# Side-chain swaps in a minibinder against a Blautia Rpn family protein

The surface covered by the binder comprised an exposed strand, its flanking loops and a neighbouring, largely hydrophobic helical patch on the target, an Rpn family recombination-promoting nuclease/putative transposase from Blautia. All structures and binding outcomes were computed, and none was measured.

Target sequence: MKAGGKSGCKVSSGEFLSGFYKDDKLLPVITLVIHFGPEEWDAPMGLHDMIKIEDPELLSYIPDYRINLISPYSISDISLDQFHTSLREVILFIKYSKDKNRLRKIVTADPHFLSVDRKAGQVIKILTGSDFEIREEEEKIDMCKALEDLKEEGRQEGWQEGRQDGIRKLILKILAKNQFSYEEIADMTEMSVEEIMEIDRSAAGQQ

Starting binder: PDPDDTEVIVRARIYALGPKAVTLTFRVRIAPDGSVASAEPLSVDRDGIDPDDENDRALLLLADLILQ

Predicted structure:
């Protein structure tokens, strides 16, 4: 709105009554709200969103006070290139944290992620719930390696779970034939009798 | 000190996980072309922040990163 650029040279009635003179100037104050959480901001954006009055005519008599909200999702990647501290890497990680493939591509392509400040890595870990380890003696963190280690741990766990499910299903088929004792099955599979009994017991509970 | 610069006080309320915030206050000087000529930290308000709480520690770490 261009309406505010014209000022008079005279003392107005408002200035006189307020005790201010034309030469008195207040230092401008800007309030920013910066929300780093991975969740979207869901609180009201201004005074009018908080007021029970929904009549537009009545609302026009009440000045609105809007907040200046900044979040990782609202900052362009080009604007982020102007950052010279690890805060940039924090913002990028949060911005893309819900798209693992895109996050991995960004982290592997950008050499700044090879040497992220310890404090920034700690923030990333807390805010995104990532399980990568930060060693006590590390002052700089290789985030590319950290993500690769997490991916390898997930692959190992998935392989172990898939293998155990396969073994469990095989043992249940053998048990269903009623041709072998728990001891015989344990001997054939190199498992303990207790493990075979537990598999049989838990399958009975599932019916 | 450039007399054409505009001086602004910037209050940045930092949120992360949950309702707690840390407030940073800066004296910012803006050149006539709109660029930031300087940003001087004035204060850090950490009222109600527990440095032993993991979520609150994220706020303290974010404040430190911004002040760099």
């Amino acid at each position: 709105m261009k309406a505010g650029g014209k000022s008079g040279c005279k003392v107005s009635s408002g200035e006189f009554l307020s005790g201010f003179y034309k030469d008195d100037k207040l230092l401008p104050v800007i309030t920013l709200v910066i929300h780093f959480g991975p969740e979207e901001w869901d609180a009201p954006m201004g005074l009018h969103d908080m007021i029970k009055i929904e009549d537009p005519e009545l609302l026009s008599y009440i000045p609105d006070y809007r907040i200046n909200l900044i979040s990782p999702y609202s900052i362009s990647d080009i604007s982020l290139d102007q950052f010279h501290t690890s805060l940039r890497e924090v913002i990028l990680f949060i911005k893309y944290s819900k798209d693992k493939n895109r996050l991995r591509k960004i982290v592997t392509a950008d050499p700044h992620f090879l040497s992220v400040d310890r404090k920034a890595g700690q923030v990333i870990k807390i805010l995104t719930g990532s399980d990568f380890e930060i060693r006590e003696e590390e002052e700089k963190i290789d985030m590319c390696k950290a993500l690769e280690d997490l991916k390898e741990e997930g692959r190992q766990e998935g392989w172990q779970e898939g293998r155990q499910d396969g073994i469990r299903k095989l043992i249940l088929k053998i048990l269903a034939k009623n041709q072998f004792s728990y001891e015989e099955i344990a001997d054939m599979t190199e498992m303990s009798v207790e493990e075979i009994m537990e598999i049989d017991r838990s399958a009975a509970g599932q019916q | 000190p450039d007399p054409d610069d505009t001086e602004v006080i910037v209050r940045a309320r930092i949120y992360a996980l949950g309702p707690k915030a840390v407030t940073l206050t800066f004296r910012v000087r803006i050149a006539p072309d709109g660029s930031v000529a300087s940003a001087e930290p004035l204060s850090v308000d950490r009222d109600g922040i527990d440095p032993d709480d993991e979520n609150d520690r994220a706020l303290l770490l974010l404040a430190d990163l911004i002040l760099q």

The 68-residue binder paired its first strand with the target's backbone from Pro28 to Phe36 and laid its helix over target Leu87 and the stretch from Lys119 to Ile126. Each variant carried three binder swaps and was compared with the baseline, the best design up to that point.

## 1. Positions 13, 16 and 17

Swapping arginine 13 to lysine, alanine 16 to leucine and leucine 17 to valine was a large step backward in predicted binding. No reliable complex emerged, leaving the cause uncertain. The binder's Leu17 had rested on target Pro38, Ile126 and Leu127, which a shorter valine might struggle to span.

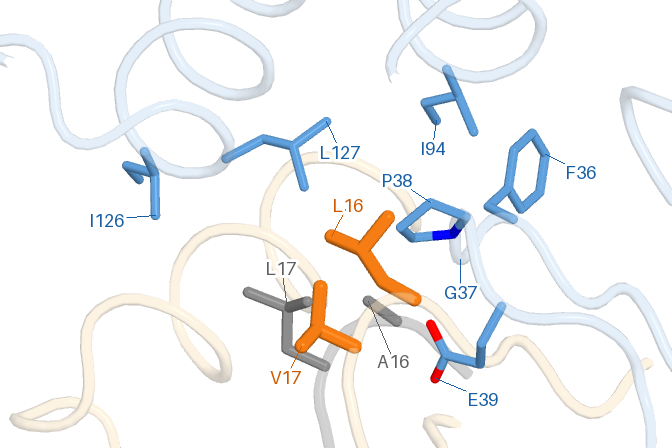
Alanine 16 to leucine and leucine 17 to valine near target Pro38, Ile126 and Leu127, with old side chains gray, new ones orange and target residues blue. Throughout, dashed lines are the polar contacts of just the one model drawn; the discussion ignores those that don't recur across predictions.

## 2. Positions 11, 15 and 65

For arginine 11 to glutamine, tyrosine 15 to glutamate and leucine 65 to tyrosine, the computed binding outlook was strongly negative. Backbone pairing survived, but binder position 11 stopped packing on target Val29 and Thr31, and position 15 left His35 and Trp41. These losses may have outweighed the new hydrogen bonds from binder Tyr65 to target Ser86 and Asp117.

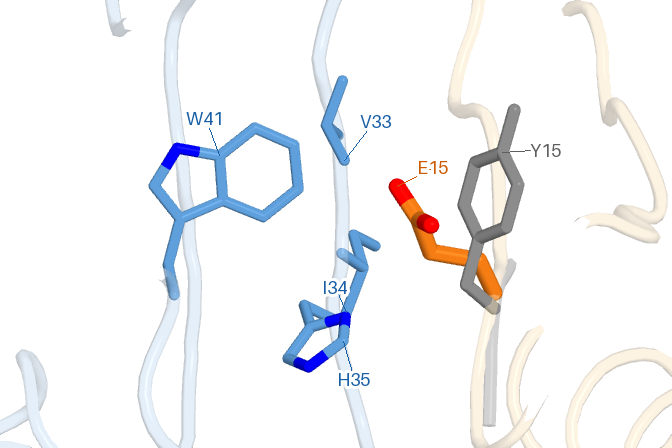
Tyrosine 15 to glutamate beside target Val33, His35 and Trp41.

## 3. Positions 58, 61 and 64

With alanine 58 to proline, leucine 61 to phenylalanine and aspartate 64 to proline, the binder was predicted to bind far less tightly. It could not be placed with confidence. Prolines lack the backbone hydrogen that a helix needs, and replacing binder Asp64 also removed the salt-bridge partner of target Lys119.

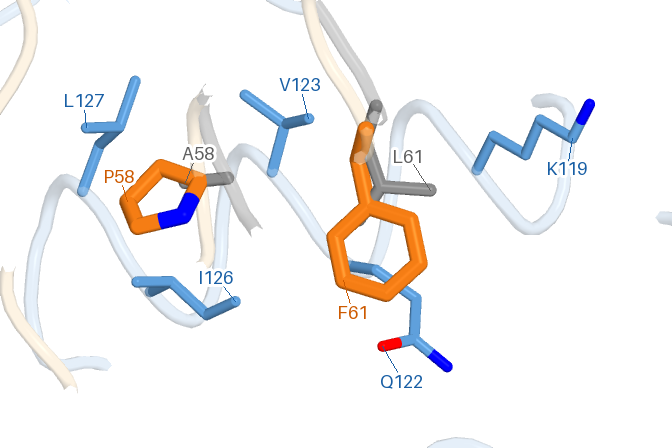
Leucine 61 to phenylalanine and alanine 58 to proline near target Lys119, Val123 and Ile126.

## 4. Positions 11, 12 and 58

Given arginine 11 to glutamate, alanine 12 to leucine and alanine 58 to valine, binding was expected to improve. The binder's Leu12 packed on target Leu32 and Ile34, which alanine had only grazed, and its Val58 extended a contact with Ile126 to Val123 and Leu127. Binder Glu11 left target Val29 but hydrogen-bonded to Thr31. Fuller hydrophobic packing plausibly helped, although no swap was tested alone. This variant became the baseline.

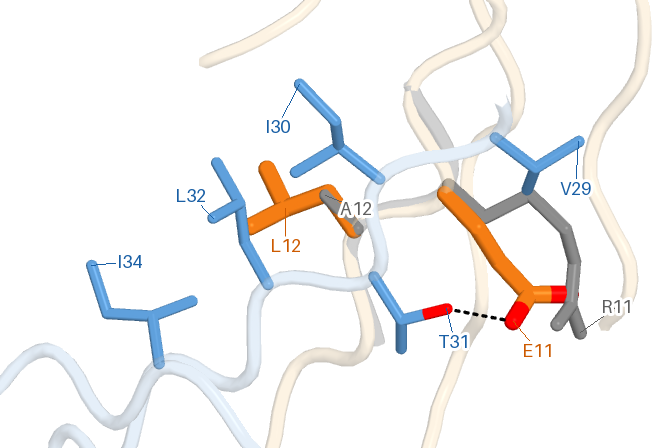
Arginine 11 to glutamate and alanine 12 to leucine along target Val29 to Ile34.

## 5. Positions 11, 14 and 68

In terms of modelled binding, glutamate 11 to tryptophan, isoleucine 14 to lysine and glutamine 68 to alanine were a major setback. The complex was too uncertain to interpret. Binder Gln68 had been peripheral, but Ile14 had lain against target Ile34 and Phe36, an unwelcoming setting for lysine's charge.

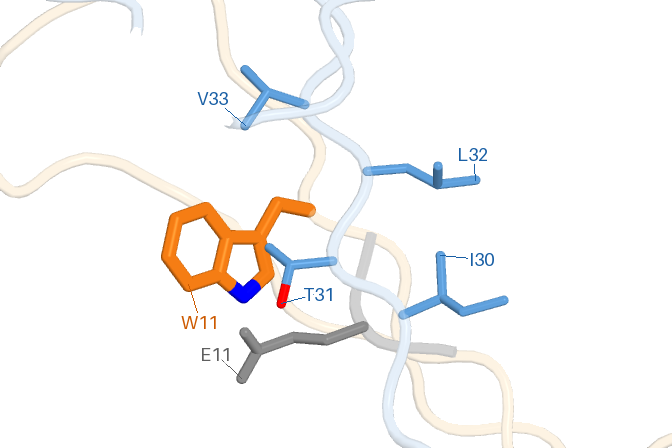
Glutamate 11 to tryptophan near target Ile30 to Val33, with the variant laid onto the baseline's pose.

## 6. Positions 15, 54 and 65

The predicted outlook for tyrosine 15 to isoleucine, glutamate 54 to valine and leucine 65 to tyrosine was very poor. No dependable binding arrangement was found. The swaps removed the binder's ring from target His35 and Trp41 and added bulk beside Lys119 and Ala120, and either change could have mattered.

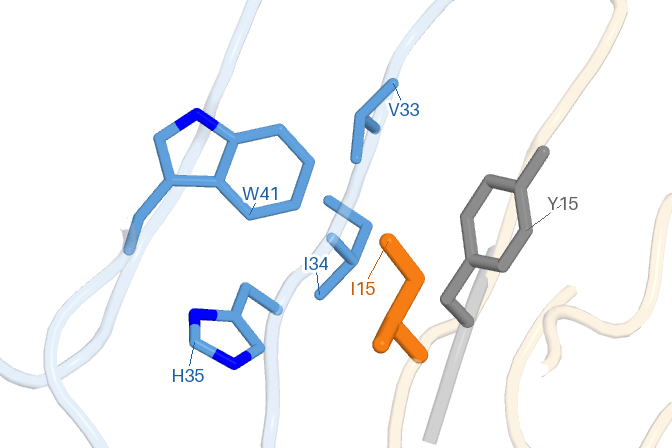
Tyrosine 15 to isoleucine beside target Val33, His35 and Trp41.

## 7. Positions 11, 57 and 66

With glutamate 11 to arginine, arginine 57 to tyrosine and isoleucine 66 to phenylalanine, the binder appeared in the prediction to bind more tightly. Its Phe66 reached target Ile34 and Phe36 while keeping Leu87, apparently filling the space between strand and helical patch. The restored binder Arg11 traded the hydrogen bond to target Thr31 for renewed packing on Val29, while Tyr57 only skimmed the target. The swaps could not be credited separately, and all were carried into the new baseline.

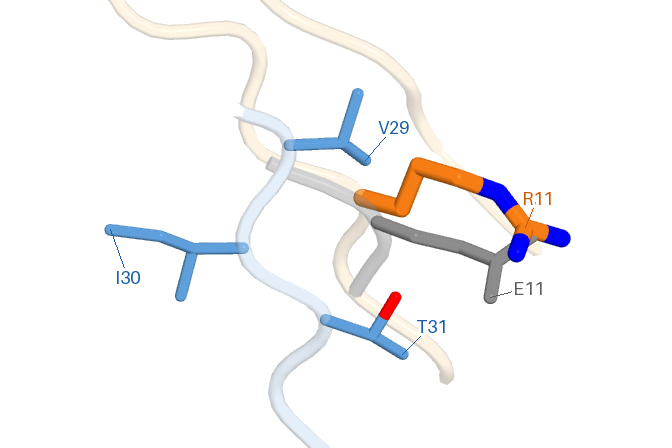
Glutamate 11 to arginine beside target Val29, Ile30 and Thr31.

## 8. Positions 54, 65 and 66

Given glutamate 54 to lysine, leucine 65 to alanine and phenylalanine 66 to tryptophan, much weaker binding was expected. Binder Trp66 kept its predecessor's contacts and added target Phe83. However, the small Ala65 gave up target Lys119 and Ala120, and binder Lys54 hardly reached Ile126, so the helix probably lost support.

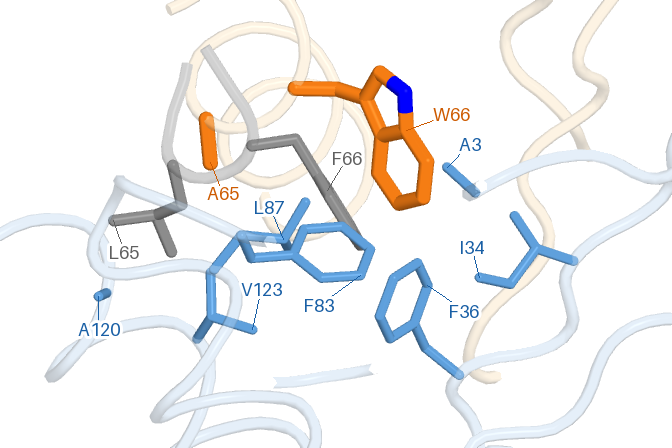
Phenylalanine 66 to tryptophan and leucine 65 to alanine among target Ile34, Phe36, Phe83, Leu87 and Ala120.

## 9. Positions 7, 57 and 62

Swapping glutamate 7 to aspartate, tyrosine 57 to phenylalanine and leucine 62 to tyrosine was a steep step down in computed binding. The shorter binder Asp7 drew back from target Leu27, and position 57 stayed marginal. Binder Tyr62 gained target Leu87 and Val90, but its bulk may have displaced neighbours, since the binder's Leu17 lost Ile126 and its Val58 lost Leu127.

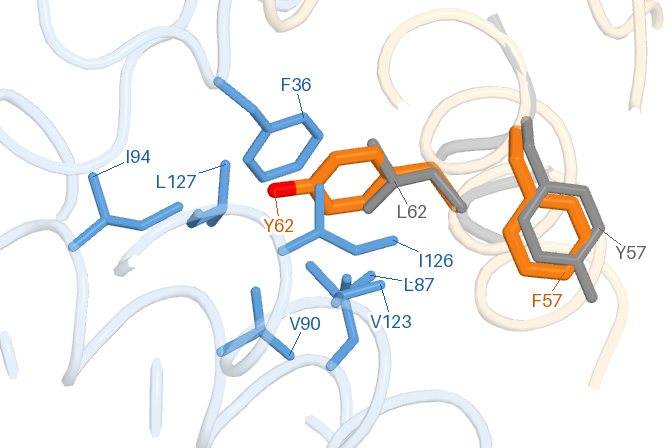
Leucine 62 to tyrosine and tyrosine 57 to phenylalanine near target Phe36, Leu87, Val90 and Ile126.

## 10. Positions 54, 62 and 65

For glutamate 54 to alanine, leucine 62 to glutamine and leucine 65 to phenylalanine, the modelled outlook was sharply negative. Binder Phe65 added target Val90 and Val123, but Ala54 nearly lost Ile126. The binder's Gln62 held a polar amide against target Phe36 and Val123, where shedding water was probably costly.

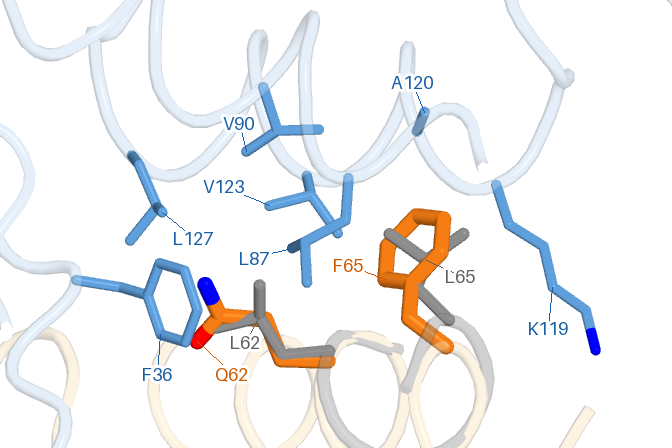
Leucine 65 to phenylalanine and leucine 62 to glutamine near target Phe36, Val90 and Val123.

## 11. Positions 10, 13 and 64

With valine 10 to aspartate, arginine 13 to asparagine and aspartate 64 to glutamine, predicted binding was far looser. Binder Asn13 added a hydrogen bond to the backbone of target Leu32. Against this, binder Asp10 set a charge on that leucine's hydrophobic side chain, and neutral Gln64 forfeited the salt bridge to target Lys119, both plausible penalties.

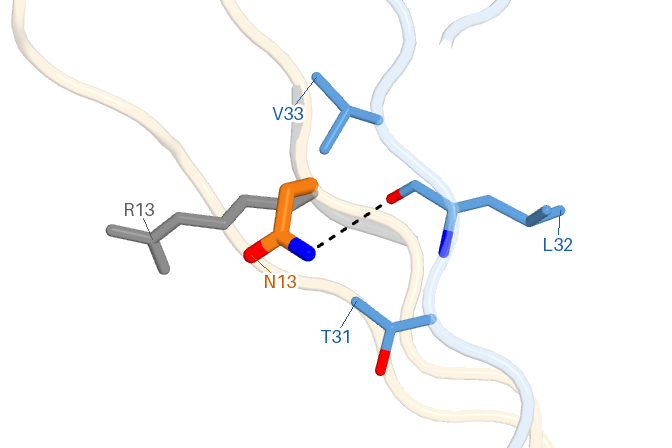
Arginine 13 to asparagine beside target Thr31, Leu32 and Val33.

## 12. Positions 8, 16 and 66

Given valine 8 to methionine, alanine 16 to phenylalanine and phenylalanine 66 to leucine, binding was expected to be greatly diminished. Binder Met8 kept target Pro28 and Ile30, whereas Leu66 fell short of Ile34 and Phe36. Binder Phe16 packed on target Phe36, Gly37 and Leu127, possibly crowding out its own neighbour Leu17, which lost Ile126 and Leu127.

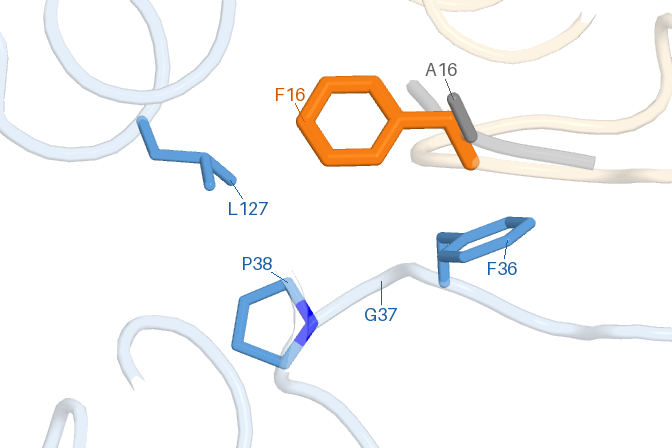
Alanine 16 to phenylalanine near target Phe36, Gly37 and Leu127.

## 13. Positions 15, 54 and 66

In terms of predicted binding, tyrosine 15 to phenylalanine, glutamate 54 to arginine and phenylalanine 66 to arginine were a step backward. Binder Phe15 and Arg54 preserved their predecessors' contacts. The likelier cost lay with binder Arg66, which brought a charge to target Leu87 and lost Ile34 and Phe36.

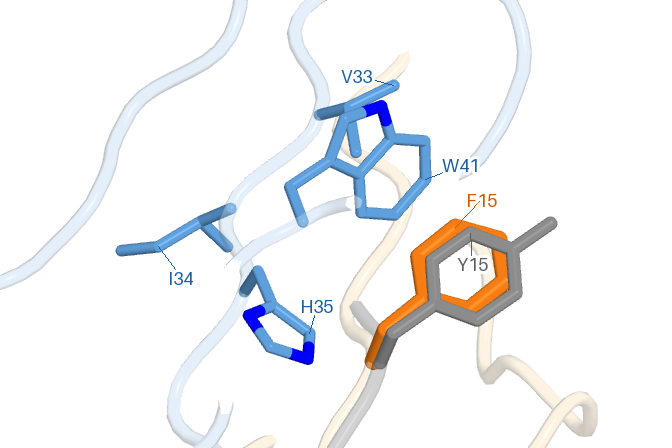
Tyrosine 15 to phenylalanine beside target Val33, His35 and Trp41.

## 14. Positions 15, 58 and 65

The computed outlook for tyrosine 15 to tryptophan, valine 58 to leucine and leucine 65 to glutamine was decidedly poor. Binder Leu58 touched the same residues as valine, but Trp15 lost target His35. Binder Gln65 lost target Lys119 and offered a polar group to Leu87 and Ala120, probably a poor match.

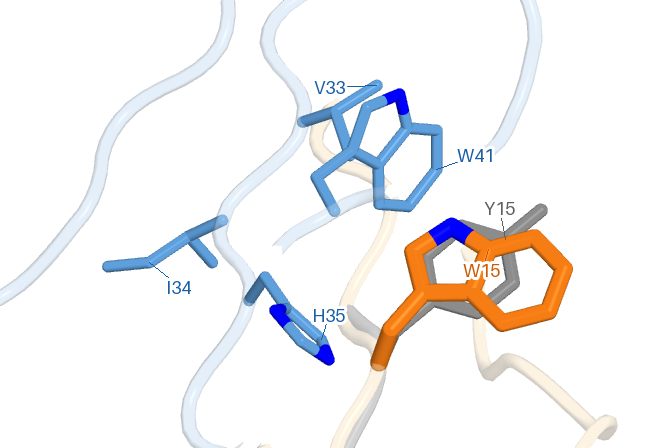
Tyrosine 15 to tryptophan beside target Val33, His35 and Trp41.

## 15. Positions 14, 17 and 62

With isoleucine 14 to methionine, leucine 17 to aspartate and leucine 62 to alanine, the binder was modelled to bind much less tightly. Its Met14 lost target Ile34, its Asp17 lost Ile126 and Leu127, and its Ala62 lost Val123. Together the swaps appeared to thin the hydrophobic centre of the interface.

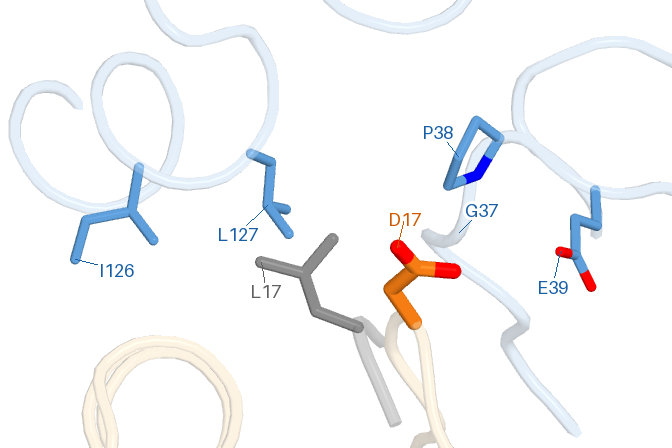
Leucine 17 to aspartate near target Pro38, Ile126 and Leu127.

## What the predictions favored

The best design was variant 7, which differed from the start at Leu12, Tyr57, Val58 and Phe66. Its interface was modelled with confidence, and its predicted binding was far better than that of the starting binder.

Final binder: PDPDDTEVIVRLRIYALGPKAVTLTFRVRIAPDGSVASAEPLSVDRDGIDPDDENDYVLLLLADLFLQ

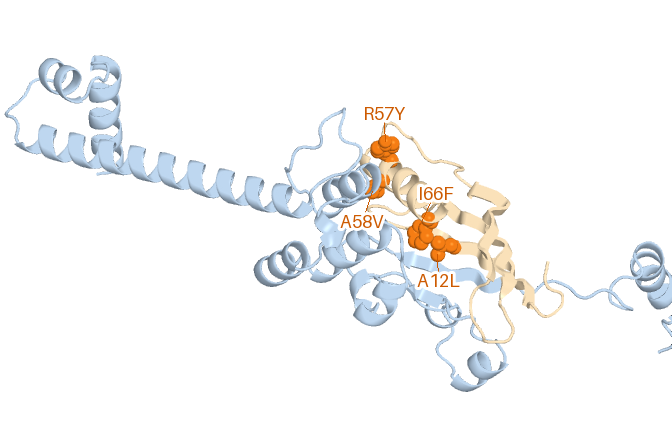
The final complex, with the target pale blue, the binder pale orange and side chains that differ from the start as orange spheres.

Because swaps came in groups, the preferences at single positions remained inferences. The predictions favored a binder strand paired with the target's backbone through positions 9, 11, 13 and 15. Aliphatic side chains at binder positions 10, 12 and 14 covered target Leu32, Ile34 and Phe36, while an aromatic ring of tyrosine's size at 15 met Val33, His35 and Trp41.

Over the helical patch, the favored binder had leucines at 17, 61, 62 and 65, valine at 58 against target Val123, Ile126 and Leu127, and phenylalanine at 66 linking target Ile34, Phe36 and Leu87. Aspartate at binder position 64 complemented target Lys119.

The predictions disfavored variants with prolines in the binder's helix, charged or polar groups on the hydrophobic surface, smaller side chains at 17, 62 or 65, or larger ones at 16, 62 or 65. Extra contacts from a bulky residue often came with losses nearby, so the target appeared to want a close hydrophobic fit that left neighbouring contacts intact.